User: I'm looking at the surface that a small helical binder covers on peptide deformylase from Hyphomicrobiales: one face of a lysine-rich helix, with a leucine and a methionine set among the charges, and a nearby loop that carries a tyrosine. Here are the two chains.
Target sequence: MPIKPLIILPDPILRQVSKPVERVDAPLRKLADDMLATMYDAPGIGLAAIQIGEPLRMLVIDLAKEDETPAPHVFINPEILESAEARSVYEEGCLSIPDYYAEVERPASVRVKYLDRDGKLQEMEAEGLMATCLQHEIDHLNGVLFIDHISKLKRDMVVKKFKKLAKDKAPGKLVG
Starting binder: QSLLGRVYDTAWARLQEQTTNPALLAAVRTRLEALVAQMRSEGIEGLADFESEEDRVDFLISEMEEFAEEWFEEQAAQ

Structure prediction before any mutation:
Amino acid sequence: MPIKPLIILPDPILRQVSKPVERVDAPLRKLADDMLATMYDAPGIGLAAIQIGEPLRMLVIDLAKEDETPAPHVFINPEILESAEARSVYEEGCLSIPDYYAEVERPASVRVKYLDRDGKLQEMEAEGLMATCLQHEIDHLNGVLFIDHISKLKRDMVVKKFKKLAKDKAPGKLVG
Amino acid sequence: QSLLGRVYDTAWARLQEQTTNPALLAAVRTRLEALVAQMRSEGIEGLADFESEEDRVDFLISEMEEFAEEWFEEQAAQ
């Protein structure tokens, strides 16, 4: 399966709101497989389609640890139906913001409806790491990054750092 | 004098060179002092994410200048 290039901050595509999937068909399932392969290669535990330049409401998650059997999930047109009042804090990272981690507070559990890889309607009550990963990846579908949940000062620091990195890597730059 | 103190002095000096309206300068100075307090409370000056102290200083100066510029733009739009 081809490994897709990851879109990296500050690319403005990451702020785009993804469009609903109209049909779960063979091309969409191939895209899901490519997303899983890209996620595993990075490595990561979650990936939204927009992070590989596809503005579709699809995300993949696999929380299996390295010594566990893979347990991939595909979520198509996911929608949070309910969020707990209880909050939890996780240290989050993002494949589109490499080598940066921050503590983020989110609802401790969510109930999500979605279409699976076969186009079948599903509902999941997610807790713990799965709840955090789902909320993180659904945010991507809405153009929201995890750094939007930390202080403005820290977010601005991260964005400016990545703008500088992107300029230093631009082709044809004489001075970095 | 602390890192944030030195950064503030530099940013403030540059802002005074760019605008001469004393009422705007007085108002933005109060807001910059509040920003410095927020930066201090969040531990911004001590973050290890920068490659050098020079990069950290440049970031902090830029943040203060952008903060003031955004405020000036808001005043001009009213």
């Amino acid at each position: 399966m081809p490994i897709k290039p990851l879109i990296i901050l500050p690319d403005p595509i990451l702020r785009q709101v993804s469009k609903p999937v109209e049909r779960v068909d063979a091309p969409l399932r191939k895209l899901a497989d490519d997303m899983l392969a890209t996620m595993y290669d990075a490595p990561g535990i979650g990936l939204a389609a927009i992070q590989i330049g596809e503005p579709l409401r699809m995300l993949v998650i696999d929380l299996a640890k390295e010594d566990e059997t893979p347990a991939p999930h595909v979520f198509i047109n996911p929608e949070i139906l309910e969020s707990a009042e209880a909050r939890s804090v996780y240290e989050e990272g993002c494949l589109s913001i490499p080598d940066y981690y921050a503590e983020v507070e989110r609802p401790a559990s969510v109930r999500v409806k979605y279409l699976d890889r076969d186009g079948k309607l599903q509902e999941m009550e997610a807790e713990g790491l799965m709840a955090t990963c789902l909320q993180h990846e659904i945010d991507h579908l809405n153009g929201v990054l995890f750094i939007d949940h930390i202080s403005k000062l820290k977010r601005d620091m991260v964005v400016k750092k990545f703008k500088k990195l992107a300029k230093d890597k631009a082709p044809g730059k004489l001075v970095g | 004098q602390s890192l944030l103190g030195r950064v503030y002095d530099t940013a403030w000096a540059r802002l005074q060179e760019q605008t001469t309206n004393p009422a705007l300068l007085a108002a933005v100075r109060t807001r910059l002092e509040a920003l410095v307090a927020q930066m201090r409370s969040e531990g911004i000056e001590g973050l290890a994410d920068f490659e050098s102290e020079e990069d950290r200083v440049d970031f902090l100066i830029s943040e203060m200048e952008e903060f003031a510029e955004e405020w000036f733009e808001e005043q001009a739009a009213q």
What holds them together at the outset?

Model: On the binder's second helix, Leu35, Gln38 and Met39 rest on target Leu153, and Glu42 hydrogen-bonds to target Ser151. On its third, Ile44 also meets Leu153, while Leu47, Asp49 and Phe50 sit against target Met157. On its fourth, Phe59 covers Asp156, Met157 and Lys160 of the target, Asp55 pairs with Lys164, and Glu63 and Glu66 pair with Lys160. The structures are computed, and so are the effects discussed below: they are model predictions that no experiment has checked.

User: Take aspartate in place of Ser62, on the fourth helix. What does the serine do, and what does the mutation change?

Model: Ser62 hydrogen-bonds to target Lys160. The mutation is predicted to strengthen binding greatly, so this design becomes the current lead. Asp62 itself only grazes Lys160, but the binder settles differently, and Leu47 now reaches target Tyr100 and Val158 as well as Met157. An acid suits a lysine-rich surface, though so light a contact doesn't explain the size of the gain.

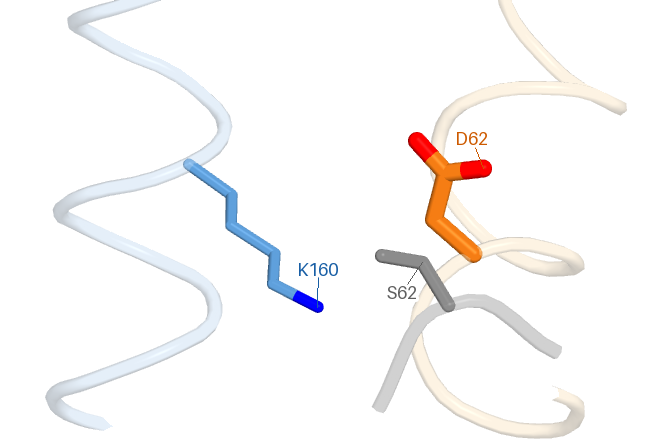
Aspartate (orange) in place of Ser62 (gray), with target Lys160 in blue. The close-ups each come from a single predicted structure, whose polar contacts are dashed; some don't hold up in repeat predictions, and the text doesn't count them.

User: Next, methionine in place of Arg56, also on the fourth helix?

Model: Arg56 has no steady contact with the target. Even so, the mutation is predicted to weaken binding greatly, and the current lead stays. Met56 makes no steady contact either. The binder shifts, and Leu47 loses Tyr100, Met157 and Val158. Nothing at position 56 itself accounts for the result.

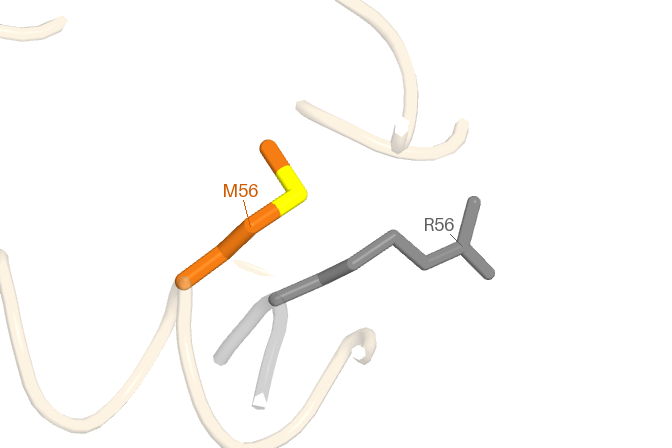
Methionine in place of Arg56, with the old binder laid onto the new pose; no target residue is close enough to be drawn.

User: What about three mutations together: phenylalanine in place of Ile44, tryptophan in place of Asp49 and tryptophan in place of Asp55?

Model: In the current lead, Ile44 rests on target Leu153, Lys154 and Met157, Asp49 pairs with Lys161, and Asp55 pairs with Lys164. Together the mutations are predicted to weaken binding by a wide margin, and the lead is kept. Phe44 holds the same three residues, Trp49 moves to Tyr101, and Trp55 lies on Met157 and Lys161. Two salt bridges to lysines are gone, which probably hurts, but the three changes can't be separated.

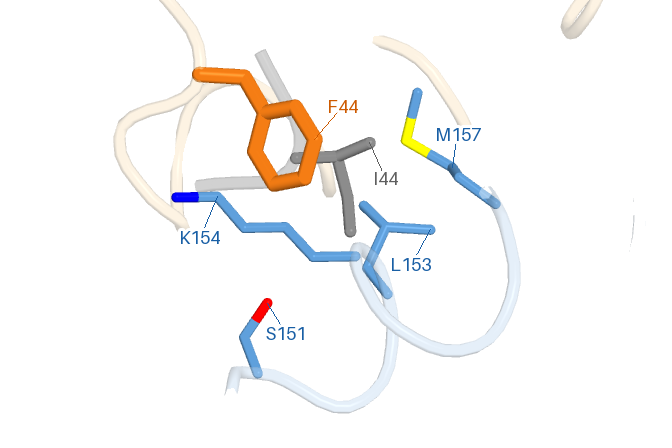
Phenylalanine in place of Ile44, near target Ser151, Leu153, Lys154 and Met157, with the old binder laid onto the new pose.

User: And phenylalanine in place of Asp55 on its own?

Model: Asp55 forms that salt bridge with target Lys164. Swapping it is predicted to weaken binding severely, so the design is dropped. Phe55 packs on Met157 and Lys161, and the neighboring Asp58 takes over the pairing with Lys164. But the pose moves and Leu47 again loses all its contacts, a likelier cause than the lost charge.

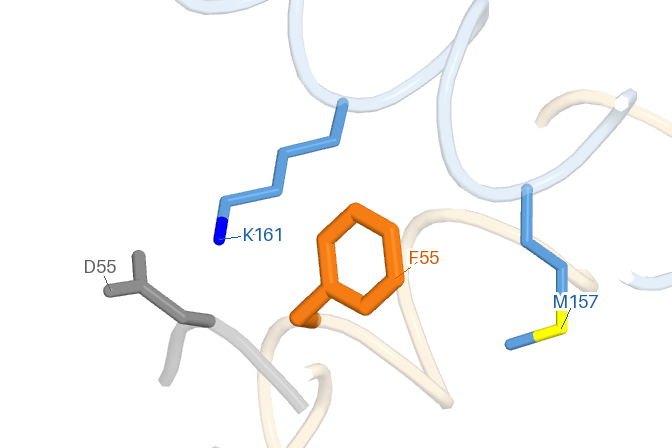
Phenylalanine in place of Asp55, near target Met157 and Lys161, with the old binder laid onto the new pose.

User: Glutamine in place of Glu66 is a smaller step. How does it do?

Model: Glu66 pairs with target Lys160. Despite the similar size, the mutation is predicted to weaken binding greatly, and the current lead stands. Gln66 scarcely meets Lys160, and the salt bridge between Asp49 and Lys161 goes too. The simplest inference is that a neutral side chain can't replace an acid facing a lysine here.

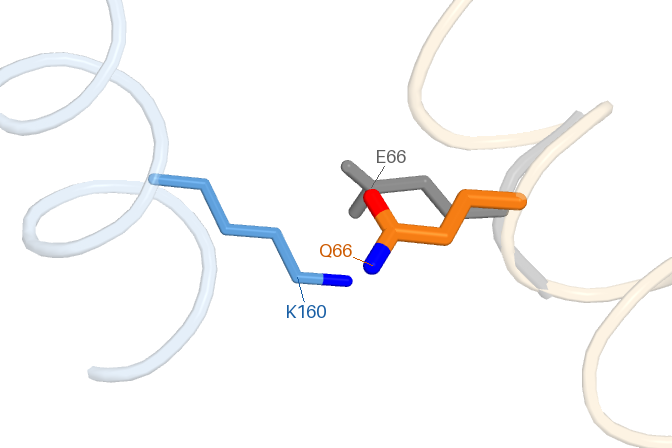
Glutamine in place of Glu66, near target Lys160, with the old binder laid onto the new pose.

User: Then methionine in place of Leu47, one greasy residue for another?

Model: Leu47 sits against Tyr100, Met157 and Val158 of the target. This swap, too, is predicted to weaken binding greatly, and the lead doesn't change. Met47 leaves Tyr100 and Val158 for Lys154, keeping only Met157, and Asp49 loses Lys161. Leucine's shape probably fits this pose better than the longer, more flexible methionine.

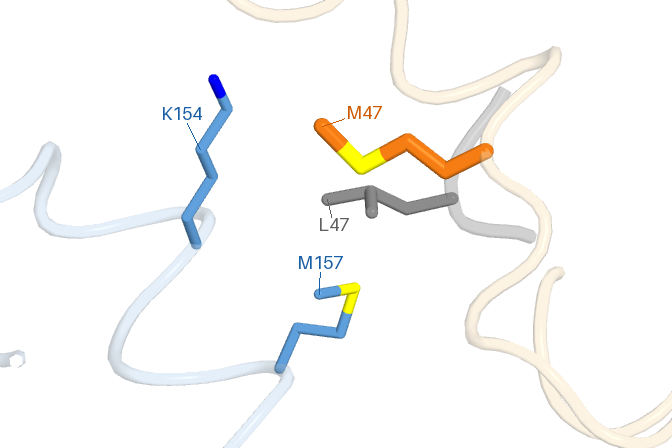
Methionine in place of Leu47, near target Lys154 and Met157, with the old binder laid onto the new pose.

User: Now a trio: aspartate in place of Gly5, phenylalanine in place of Glu51 and phenylalanine in place of Asp55.

Model: Gly5 and Glu51 have no steady contact with the target, while Asp55 pairs with Lys164. Together the mutations are predicted to strengthen binding, and all three carry forward in a new lead. Phe51 covers Met157, Val158 and Lys161; Phe55 covers Met157, Lys160, Lys161 and Lys164. The binder takes a new pose in which Phe50 reaches Asp99 and Tyr100 and Leu47 lets go. Two neighboring aromatics probably bury more of the helix than one, although no design isolates either.

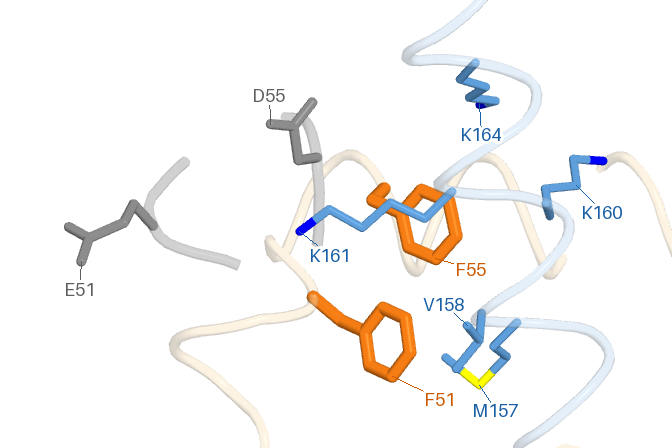
Phenylalanine in place of both Asp55 and Glu51, near target Met157, Val158, Lys160, Lys161 and Lys164, with the old binder laid onto the new pose.

User: Suppose methionine replaces Arg56 in this lead, along with arginine in place of Phe72?

Model: Neither Arg56 nor Phe72 has a steady contact. The pair is predicted to strengthen binding, and both mutations join the current lead. Met56 just brushes Met157, Arg72 stays clear of the target, and Phe51 adds Tyr100 to its contacts. Methionine at 56 fared badly in the earlier pose, so either the new surroundings or Arg72 may matter; the contacts don't settle which.

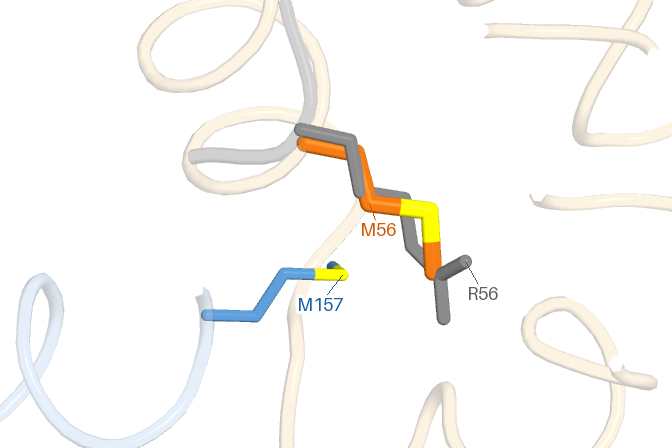
Methionine in place of Arg56, with target Met157.

User: Try alanine in place of Ser41, glutamate in place of Phe55 and aspartate in place of Glu66.

Model: Phe55 lies over Met157, Lys160, Lys161 and Lys164; Ser41 and, in this pose, Glu66 touch nothing steadily. The set is predicted to leave binding about where it was, so the lead is unchanged. Glu55 packs on Lys161 and forms a salt bridge with it, which plausibly makes up for the lost aromatic cover.

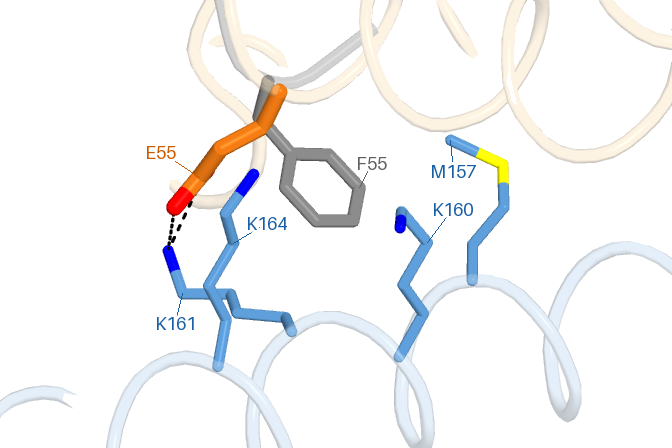
Glutamate in place of Phe55, with target Met157, Lys160, Lys161 and Lys164.

User: What if lysine replaces Pro22, glutamate replaces Ile61, and serine returns in place of Asp62?

Model: Pro22 and Ile61 are free of the target, and Asp62 only skims Lys160. Binding is predicted to hold roughly level, and the current lead remains. Ser62 regains its hydrogen bond to Lys160, while Met39 loses Met157 and Phe55 loses Lys164. The small gains and losses may simply cancel.

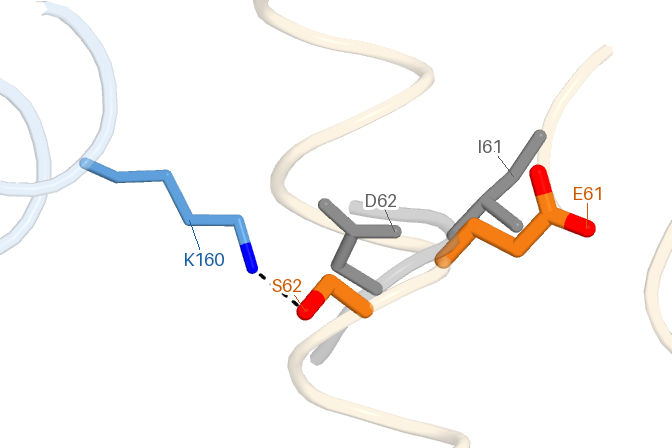
Serine in place of Asp62 and glutamate in place of Ile61, with target Lys160.

User: How about alanine in place of Phe55 together with methionine in place of Phe59?

Model: Phe55 spans Met157 and three lysines, and Phe59 rests on Leu153, Met157 and Lys160. The double mutation is predicted to weaken binding drastically; the lead is retained. Ala55 touches nothing, and Met59 gives up Leu153. Losing two large aromatic faces is the likely reason, with the shares unknown.

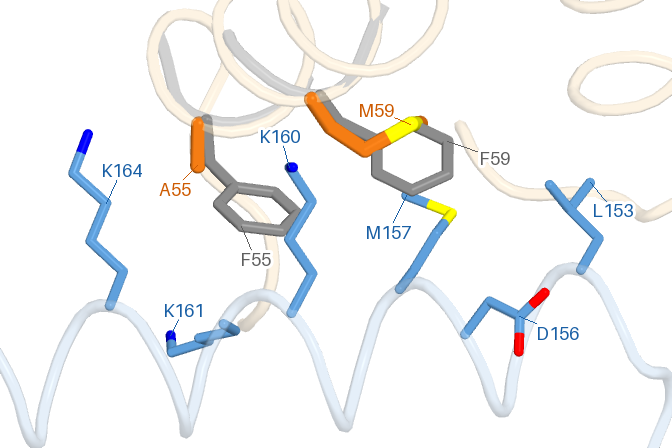
Methionine in place of Phe59 and alanine in place of Phe55, near target Leu153, Asp156, Met157, Lys160, Lys161 and Lys164.

User: Then leucine in place of Gln38, isoleucine in place of Phe51 and tyrosine in place of Phe59?

Model: Gln38 rests on Leu153, Phe51 on Tyr100, Met157, Val158 and Lys161, and Phe59 on Leu153, Met157 and Lys160. Combined, they are predicted to weaken binding, and the lead holds. Leu38 and Tyr59 keep their predecessors' contacts, but Ile51 keeps only Met157. That points to the smaller, non-aromatic side chain at 51, without proving it.

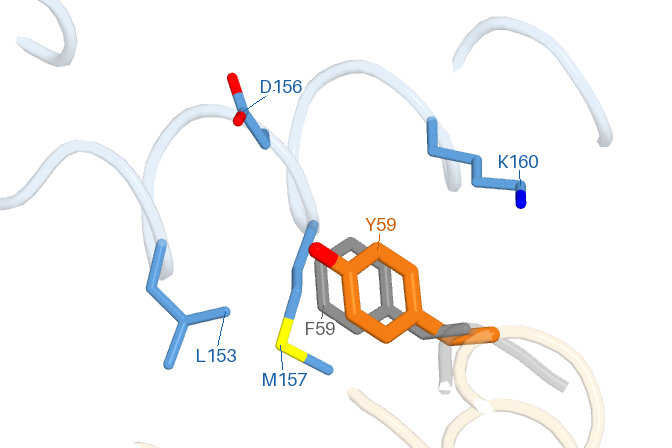
Tyrosine in place of Phe59, near target Leu153, Asp156, Met157 and Lys160.

User: Another set: glycine in place of Asp49, glutamate in place of Phe51 and aspartate in place of Phe55.

Model: Asp49 has no steady contact in this lead, whereas Phe51 and Phe55 cover much of the target helix. The set is predicted to weaken binding greatly and isn't carried forward. Asp55 pairs with Lys164 and Gly49's backbone hydrogen-bonds to Lys161, but Glu51 only skims Leu165, and Phe50 leaves Asp99 and Tyr100. New polar contacts probably don't repay the lost aromatic packing.

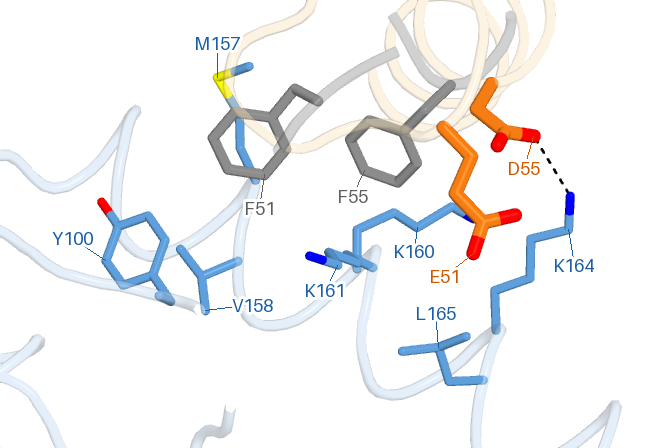
Aspartate in place of Phe55 and glutamate in place of Phe51, near target Tyr100, Met157, Val158, Lys160, Lys161, Lys164 and Leu165.

User: And leucine in place of Phe50, with glutamate in place of Phe55?

Model: Phe50 packs on Asp99, Tyr100, Lys161 and Phe162, and its backbone hydrogen-bonds to Lys161; Phe55 has the contacts already described. This design is predicted to weaken binding, so the lead stays put. Leu50 keeps Tyr100 and the backbone bond, and Glu55 again pairs with Lys161. Since glutamate at 55 was tolerated in another combination, the smaller residue at 50 is the likelier weak point.

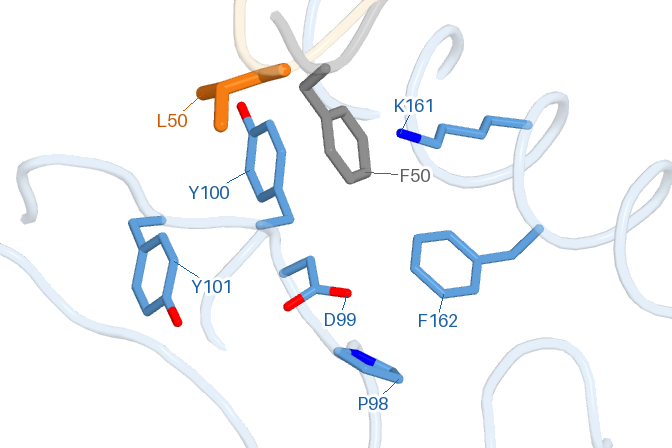
Leucine in place of Phe50, near target Pro98, Asp99, Tyr100, Tyr101, Lys161 and Phe162.

User: Last, leucine in place of Val28, glutamine in place of Glu33 and aspartate in place of Ser52?

Model: None of the three old residues has a steady contact. Binding is predicted to stay much the same, and the lead is not replaced. The new residues don't touch the target either, which fits the flat result, though Met39 loses Met157 and Phe55 loses Lys164.

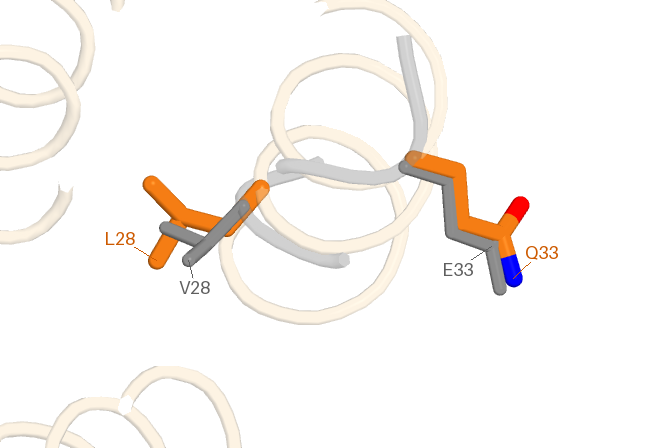
Leucine in place of Val28 and glutamine in place of Glu33; no target residue is close enough to be drawn.

User: So which design ends up on top?

Model: It is the lead that carries Asp5, Phe51, Phe55, Met56, Asp62 and Arg72, predicted to bind far more strongly than the start.
Final binder: QSLLDRVYDTAWARLQEQTTNPALLAAVRTRLEALVAQMRSEGIEGLADFFSEEFMVDFLIDEMEEFAEEWREEQAAQ

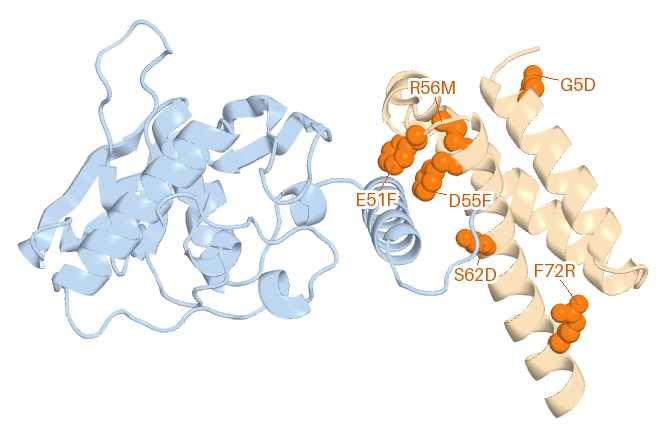
The whole complex, target pale blue and binder pale orange, with the side chains that differ from the start as orange spheres.

User: What does this target want from a binder, then?

Model: The predictions favor broad aromatic cover over Met157 and the lysines around it, reaching Leu153 on one side and Tyr100 on the other. Phe50, Phe51 and Phe59 carry much of that, and every design that altered one of them in the final pose is predicted to bind less well, though always alongside other mutations. At 55, phenylalanine works beside Phe51 and glutamate seems tolerable, while alanine and aspartate appear only in much weaker combinations.

Acids suit the lysines when they pair with them: Asp58 meets Lys164 in the final design, and Glu66 mattered in the earlier pose. Glu42, bonded to Ser151, and Met39, on Leu153 and Met157, also contribute contacts, but neither was varied. At 62, aspartate helped greatly at first, yet serine later did about as well in a combination, so its value depends on the pose.

What to avoid is trimming the aromatics at 50 and 51, or trading the one at 51 for a charge that finds no partner. Positions away from the target, such as 22, 28, 33, 41, 52 and 61, look tolerant. Position 56 is a caution: a residue with no steady contact can still coincide with a large predicted change when the pose shifts.